The starting design was an antibody Fv modelled against the bacterial UPF0235 protein GSUB_11735. It sat across a set of the target's strands, with the light chain reaching onto the adjoining loops and a helix.

Target sequence: MNSALTETQEGVIVAVYVQPRASRDEVVGMHGDALRVRLTAPPVEGAANRRCREFLAKLFGVPKSDVALVSGDKSRHKRLLIRGVDAAAAFERLK

Starting design: VH: EVTLKESGPALVKPTQTLTLTCTFSGFSLSTIAVGVGWIRQPPGKALEWLANIFHDDEKDYNPSLKNRLTISKDTSKNQVVLTMTNMDPVDTATYYCARLVLVNFDVWGQGTMVTVSS VL: DIQMTQSPSSLSASVGDRVTITCLASEDIDKQLAWYQQKPGKAPKLLIYAASTLQSGVPSRFSGSGSGTDYTLTISSLQPEDFATYYCQQTYTLKRTFGGGTKVEIK

A model of the two together, with the target as the first chain:
């Protein structure tokens, strides 16, 4: 089980560590217990968070509206809820 | 049964620091994605979010008030403490604490009225 | 900051009426919206989250809908216990902002 994924009643919380100003959006491994994620957006609250939602929605195969920011609005360390998936399904998407 | 109760002074003078304690039961702040938040409501006015703290000590503050707010927890005592500096009569409100589950405030305390006047 | 504008600010309705309350966000909040009910002298009660998901224990006459910037709370058949002030709250950003409230009164 990936340490970045936490099962909840509404879906899975994904812990991410965001690296902004990348050339493409991608998962590049782990940062501690979080997924290390590169994003093309600048590290500005609205832009980075919006891009993070878009990337994770695509990665986990859910609508953007099923991705909610739980914590880390201005931090590189963020937690997002992915609704409608369980931890096993989410883990398969990370392989 | 989940309950939360706010405690603190009913009257505070301008410039003083307000300290409020939320004591809760029926849940633990060691539970992943569970937190406690503070929301206030001036008499006859809308709700205003102040701050929240999660199980892992992650904190979020209302940016309009961030220089005045400090939130902390004592998980072993089932308590969350909010400190708000430099109180002013416009800060007169009912102050609520509420359980935060993921992104929503699902259970609220009864609230405590704090009046700021000389 | 995301501003939440509720309309109407108040309304009068009879028991059995269908009541609709509107919440407009200043930018797209992608269904990250909650509705709360508050009776005088009481704490708010969560009714709906994620725009349309009913909180456990909330009667099915309450429903939420909307997307983008426009959201609606509907009470399909108003009951005497539904006279209260209703607040929307966006959960898109961590600075949670509430609407100004809609007071529903019996007429």
């Amino acid at each position: 089980m990936n340490s970045a994924l936490t099962e909840t009643q509404e879906g899975v919380i994904v812990a991410v560590y965001v690296q902004p100003r990348a050339s493409r959006d991608e998962v590049v491994g782990m940062h501690g217990d979080a997924l290390r994620v590169r994003l093309t957006a600048p590290p500005v609250e609205g832009a980075a968070n919006r891009r993070c939602r878009e990337f994770l929605a695509k990665l986990f195969g859910v609508p953007k509206s099923d991705v909610a920011l739980v914590s880390g609005d201005k931090s590189r360390h963020k937690r997002l809820l992915i609704r409608g998936v369980d931890a096993a399904a989410a883990f398969e998407r990370l392989k | 049964e989940v309950t939360l109760k706010e405690s603190g002074p009913a009257l505070v003078k301008p410039t003083q620091t307000l300290t409020l304690t939320c004591t809760f039961s029926g849940f633990s702040l060691s539970t992943i994605a569970v937190g406690v938040g503070w929301i206030r409501q001036p008499p006859g006015k809308a709700l205003e979010w102040l701050a929240n703290i999660f199980h892992d000590d992650e904190k979020d503050y209302n940016p309009s008030l961030k220089n005045r707010l400090t939130i902390s927890k004592d998980t072993s005592k089932n308590q969350v403490v909010l400190t708000m500096t430099n109180m002013d009569p416009v800060d007169t409100a009912t102050y609520y604490c509420a359980r935060l589950v993921l992104v929503n405030f699902d259970v609220w305390g009864q609230g405590t009225m704090v009046t700021v006047s000389s | 900051d995301i501003q939440m504008t509720q309309s109407p600010s108040s309304l009068s309705a009879s028991v059995g009426d269908r009541v609709t309350i509107t919440c407009l966000a200043s930018e797209d909040i992608d269904k990250q919206l909650a509705w709360y009910q508050q009776k005088p002298g009481k704490a708010p009660k969560l009714l709906i989250y994620a725009a349309s998901t009913l909180q456990s224990g909330v009667p099915s006459r309450f429903s939420g809908s909307g997307s983008g910037t426009d959201y609606t709370l509907t009470i399909s058949s108003l009951q005497p216990e539904d006279f209260a002030t209703y607040y929307c709250q966006q959960t898109y950003t961590l600075k949670r902002t509430f609407g100004g409230g809609t007071k529903v009164e019996i007429k």

Residues are numbered sequentially along each chain, not by an antibody scheme. In CDR-H3, heavy-chain L102 lay against target E10, I13 and L81, and heavy-chain V103 against target V70. Heavy-chain I32 in CDR-H1 touched target T6. In CDR-H2, heavy-chain F54 met target V70 and heavy-chain D56 formed a salt bridge with target R79.

In CDR-L1, light-chain D30, K31 and Q32 gathered around target S65, and light-chain E27 paired with target R50. In CDR-L3, light-chain Y92 rested on target R53, and light-chain L94 on target L69 and S71 to D73. Light-chain Y49, a framework residue, touched target E10. All structures were computed, and every verdict on binding is a prediction from the modelled interface, not a measurement.

Heavy-chain H55D gave a predicted gain over the starting design. The histidine in CDR-H2 had only grazed target R79, whereas the aspartate formed a salt bridge with it. Placing a negative charge beside that arginine probably explains the improvement. This mutant became the incumbent, the best design so far and the base for further substitutions.

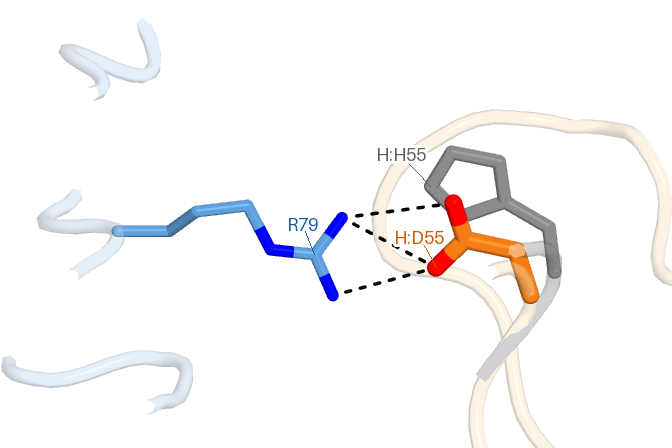
Heavy-chain H55D beside target R79, with the old side chain gray, the new one orange and the target's residues blue. The close-ups each come from a single predicted structure, whose polar contacts are dashed; the text counts only contacts that most of the models share.

Light-chain D30S with Y92F was predicted to weaken binding. In the incumbent, light-chain D30 formed salt bridges with target R53 and K64; serine lost both and only brushed target S65. The phenylalanine kept target R53 and reached target R50, which also paired with light-chain E27. The lost charge was a plausible cause, though the substitutions were not separated.

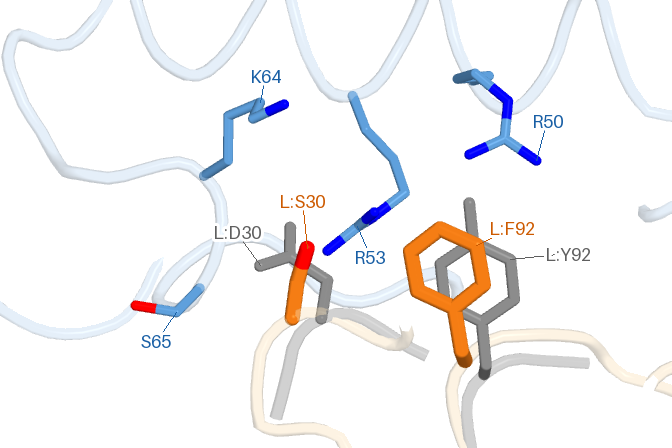
Light-chain Y92F and D30S with target R50, R53, K64 and S65.

With heavy-chain V103I and light-chain D30S, the modelled interaction got weaker. Isoleucine lay on target V70 just as valine had. Serine touched target S65 but again gave up the salt bridges to target R53 and K64. A new backbone hydrogen bond between light-chain Y92 and target R53 apparently did not make up the difference.

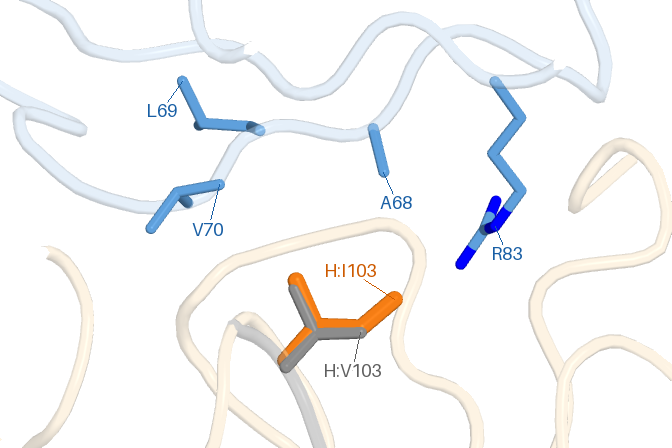
Heavy-chain V103I with target A68, L69, V70 and R83.

Heavy-chain V103M plus light-chain Q32S brought a predicted loss. Methionine settled on target A68 instead of V70, while the short serine lost glutamine's hydrogen bond to the backbone of target S65 and scarcely reached target R53. Either change could have been responsible, despite added packing elsewhere, including heavy-chain L102 on target V70.

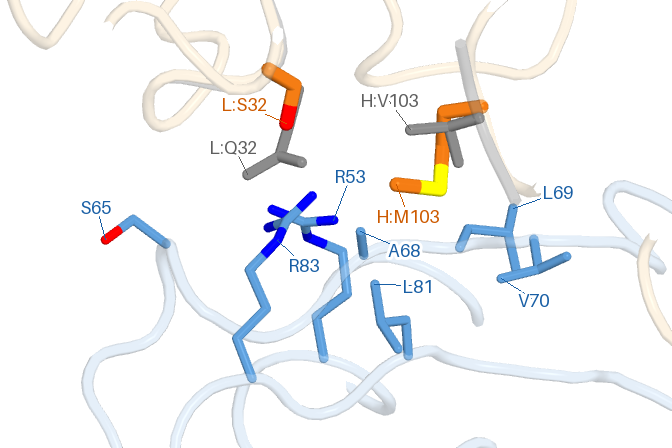
Heavy-chain V103M and light-chain Q32S near target R53, S65, A68 and V70.

Heavy-chain D56N with light-chain L94Q was predicted to strengthen binding. Asparagine held target R79 through a hydrogen bond in place of a salt bridge. Where leucine had only packed, glutamine hydrogen-bonded to the backbone of target V70 and D73 while still lying against target S71 and D73. Target S71 also gained packing from heavy-chain F54 and a hydrogen bond from heavy-chain E58. An amide plausibly suits this stretch of accessible backbone, but the credit belongs to the pair, and both were carried forward.

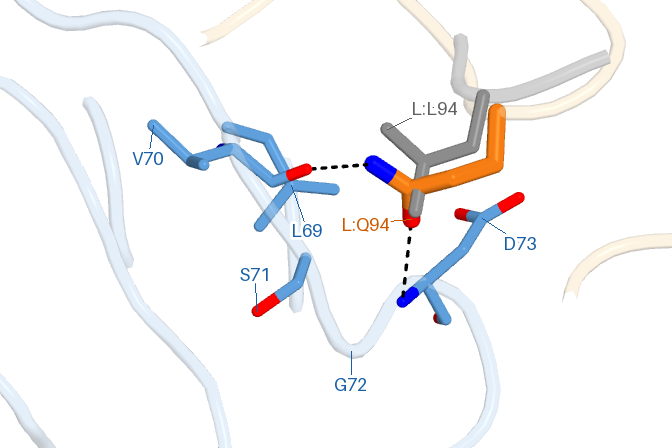
Light-chain L94Q along target L69, V70, S71, G72 and D73.

Heavy-chain D55V and N56D together gave a large predicted loss against the new incumbent. Valine made no lasting contact, and the salt bridge to target R79 passed to the restored heavy-chain D56. Heavy-chain E58 also lost its hydrogen bond to target S71. It appeared that an acid at heavy-chain position 56 could not stand in for one at 55.

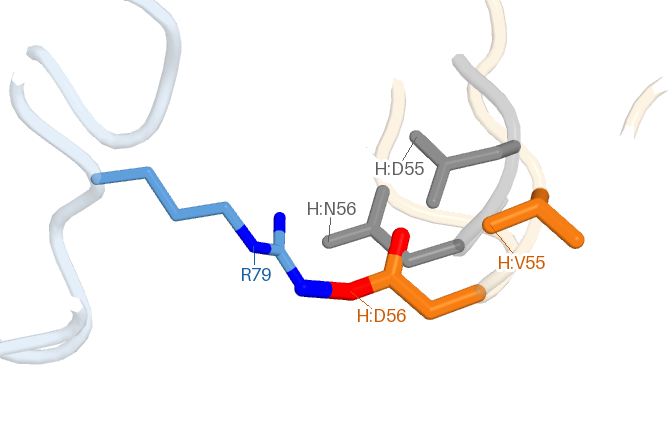
Heavy-chain N56D and D55V beside target R79.

Combining heavy-chain D55V with light-chain D30S made the modelled interaction much weaker. Valine again lost the salt bridge to target R79, and serine lost the one to target R53, only skimming target K64 and S65. Heavy-chain N56 also let go of target R79, although heavy-chain E58 paired with it. Removing acids from two basic patches at once was the likely cost.

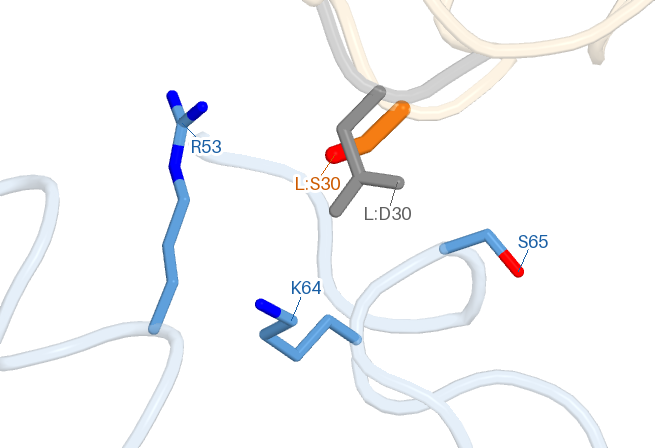
Light-chain D30S with target R53, K64 and S65.

Light-chain Y92P with R96K was predicted to impair binding. The tyrosine had rested on target R53 and the arginine had lightly touched target V70, but neither replacement kept a stable contact. Lost aromatic packing may explain this, and proline could also have altered the shape of CDR-L3.

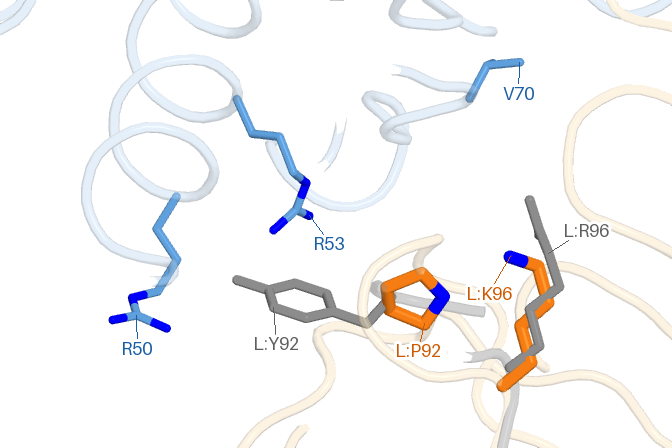
Light-chain Y92P and R96K with target R50, R53 and V70.

Heavy-chain N56Y plus L102W produced a large predicted loss. Asparagine had hydrogen-bonded to target R79, and leucine had fitted against target E10, I13, V70 and L81. The mutant could not be placed reliably on the target, so its contacts were unknown. Crowding by one or both large rings was only a possibility.

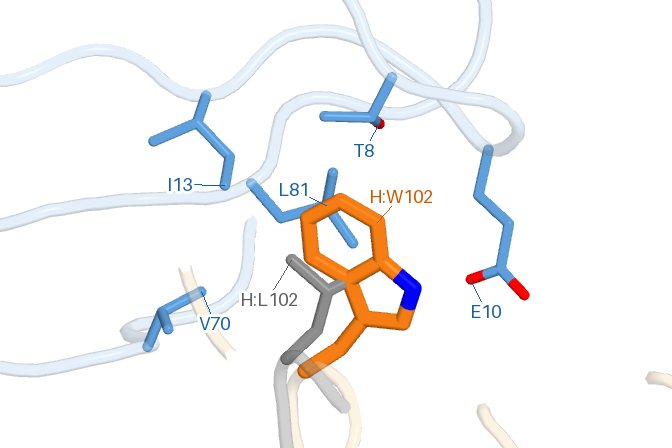
Heavy-chain L102W with target T8, E10, I13, V70 and L81.

For heavy-chain I32L with light-chain R96Y, the modelled interaction got weaker. Leucine kept target T6 and added target I13, while tyrosine stayed as marginal to target V70 as arginine had been. These contacts did not explain the result. The cost may have been indirect, since heavy-chain F54 came away from target V70 and S71.

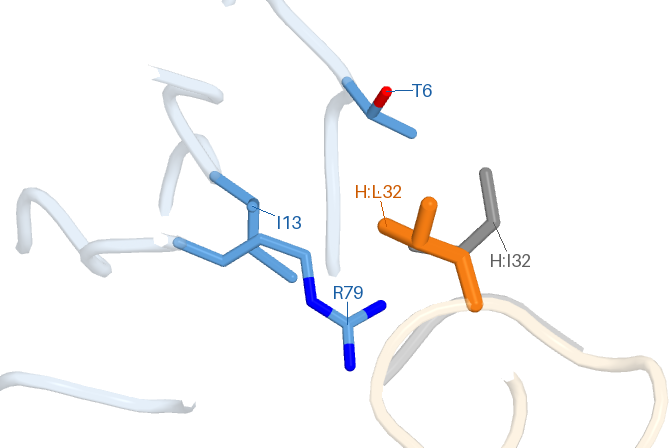
Heavy-chain I32L with target T6, I13 and R79.

Light-chain D30E left predicted binding about the same. Aspartate had formed a salt bridge with target R53, and the longer glutamate formed one with target K64 instead. Light-chain Q32 also gained a hydrogen bond to target R83. Charge seemed to matter more here than exact length. The incumbent kept its aspartate.

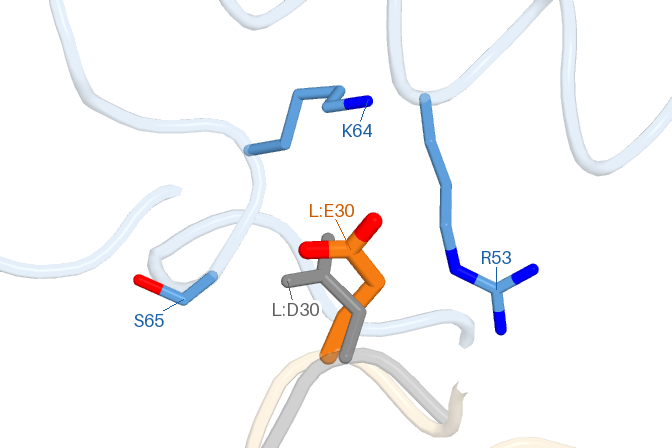
Light-chain D30E with target R53, K64 and S65.

Heavy-chain L102V was predicted to weaken binding greatly. Valine still touched target V70 and L81 but no longer reached target E10 or I13. Heavy-chain V103 also lost target V70, and light-chain Y49 lost target E10. This single substitution suggested that leucine's reach both covered the patch and supported the packing around it.

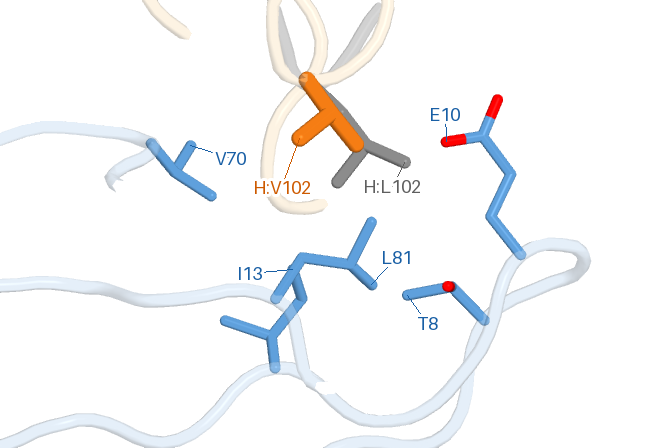
Heavy-chain L102V with target T8, E10, I13, V70 and L81.

Heavy-chain I32H with light-chain Q32W led to a large predicted loss. Isoleucine had touched target T6, and glutamine had hydrogen-bonded to the backbone of target S65. No trustworthy arrangement of the complex emerged, so there were no new contacts from which to assign the loss to either substitution.

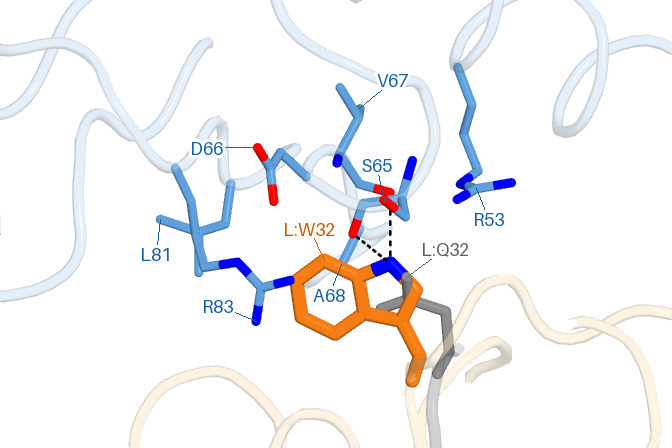
Light-chain Q32W near target R53, S65, D66, V67, A68 and R83.

Heavy-chain I32K with F54L was predicted to improve binding. Lysine kept the contact with target T6, and leucine kept target S71 while giving up target V70. Nearby, heavy-chain E58 moved its hydrogen bond from target S71 to the backbone of target G72 and packed against that serine. Light-chain Q32 gained a hydrogen bond to target R83, and heavy-chain N56 lost its own to target R79. The substituted residues' contacts offered no clear explanation, so a resettling of the interface may have been responsible. Both substitutions entered the incumbent.

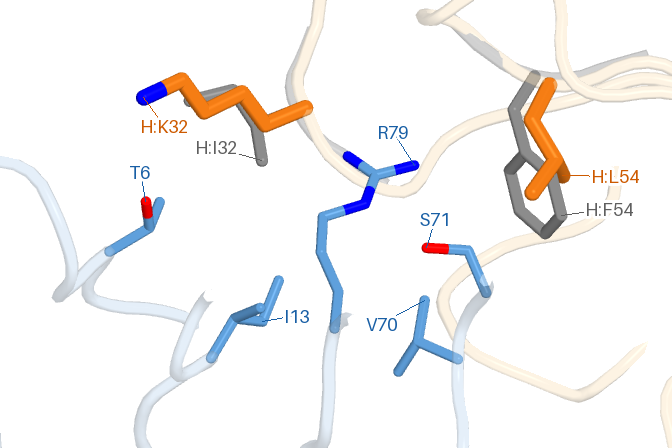
Heavy-chain F54L and I32K with target T6, I13, V70, S71 and R79.

Heavy-chain K32D plus A33D gave a predicted loss relative to that incumbent. The first aspartate lost lysine's contact with target T6. The second, much like alanine, only brushed target I13 and R79. Neither formed a salt bridge, and charge near the nonpolar target I13 may have been unfavorable.

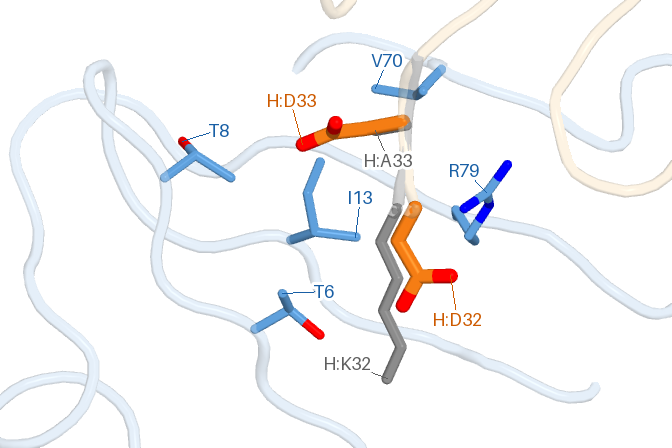
Heavy-chain A33D and K32D with target T6, T8, I13, V70 and R79.

With heavy-chain D55E and L102Y, the modelled interaction was essentially unchanged. Glutamate preserved the salt bridge to target R79, and tyrosine covered target E10, I13 and L81 as leucine had, adding target T8. Heavy-chain N56 and E58 both engaged target R79, while packing on target S71 was lost. Each replacement seemed to do its predecessor's job, although opposing effects could have cancelled. Neither was kept.

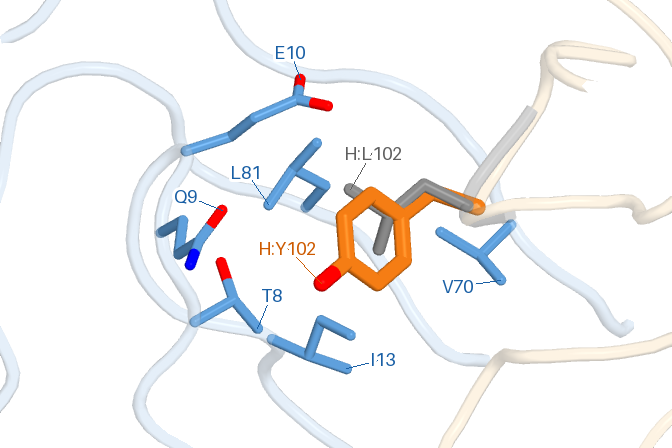
Heavy-chain L102Y with target T8, Q9, E10, I13, V70 and L81.

Heavy-chain K32L with L102V was predicted to impair binding. The new leucine touched target I13 as well as T6, but valine lost target E10 and I13 and retained only L81. Once more, heavy-chain V103 left target V70 and light-chain Y49 left target E10, supporting the inference that valine was too short.

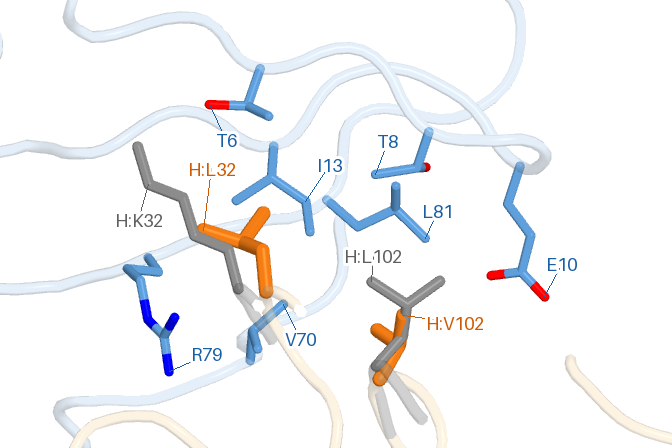
Heavy-chain L102V and K32L near target T6, E10, I13, V70 and L81.

Heavy-chain E58Y with light-chain Y92W made the modelled interaction weaker. Tyrosine lay on target S71 and G72, and bonded to the backbone of target D73 where glutamate had used G72. Tryptophan kept target R53 and added target R50. Light-chain Q32 lost its hydrogen bond to target R83, but others formed elsewhere, so the contacts did not clearly account for the loss.

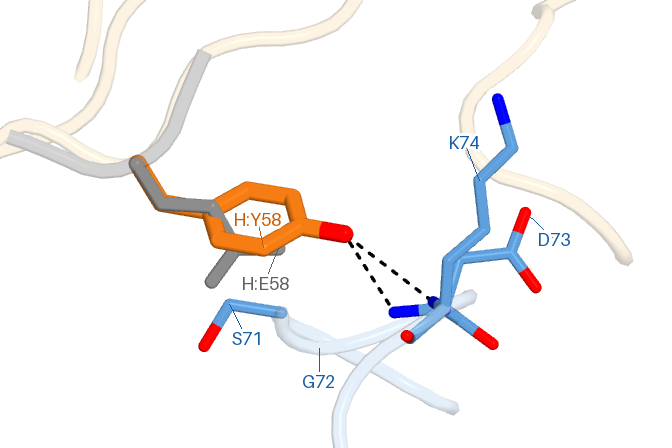
Heavy-chain E58Y with target S71, G72, D73 and K74.

The best design overall carried heavy-chain I32K, F54L, H55D and D56N with light-chain L94Q. It showed a large predicted gain over the start, and its interface was modelled with confidence.

Final design: VH: EVTLKESGPALVKPTQTLTLTCTFSGFSLSTKAVGVGWIRQPPGKALEWLANILDNDEKDYNPSLKNRLTISKDTSKNQVVLTMTNMDPVDTATYYCARLVLVNFDVWGQGTMVTVSS VL: DIQMTQSPSSLSASVGDRVTITCLASEDIDKQLAWYQQKPGKAPKLLIYAASTLQSGVPSRFSGSGSGTDYTLTISSLQPEDFATYYCQQTYTQKRTFGGGTKVEIK

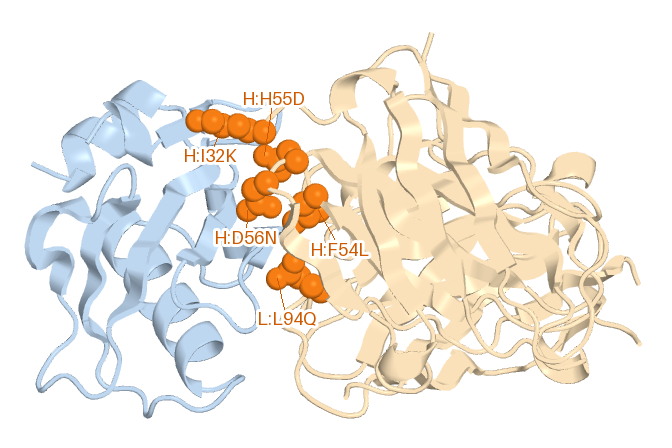
The whole final complex, with the target pale blue, the binder pale orange and the side chains that differ from the start as orange spheres.

The predictions favor acids facing the target's two basic patches. Heavy-chain position 55 should pair with target R79, the only gain traced to a single substitution, and light-chain position 30 with target R53 or K64. Aspartate served at both, and glutamate appeared tolerable. Heavy-chain position 102 needs enough reach to cover target E10, I13 and L81, which leucine supplied, as did tyrosine in a paired mutant.

Around these, the predictions favor glutamines at light-chain positions 32 and 94 for hydrogen bonds to the target backbone at S65 and around D73, heavy-chain E58 by target G72, heavy-chain V103 on target V70, and light-chain Y92 on target R53. These preferences, like those for heavy-chain K32, L54 and N56, rest on paired substitutions and are less certain.

The clearest thing to avoid is shortening heavy-chain L102 to valine. The predictions also disfavored mutants that removed either key acid, put aspartates at heavy-chain positions 32 and 33, or introduced tryptophan at heavy-chain position 102 or light-chain positions 32 or 92, although each of those mutants held two substitutions.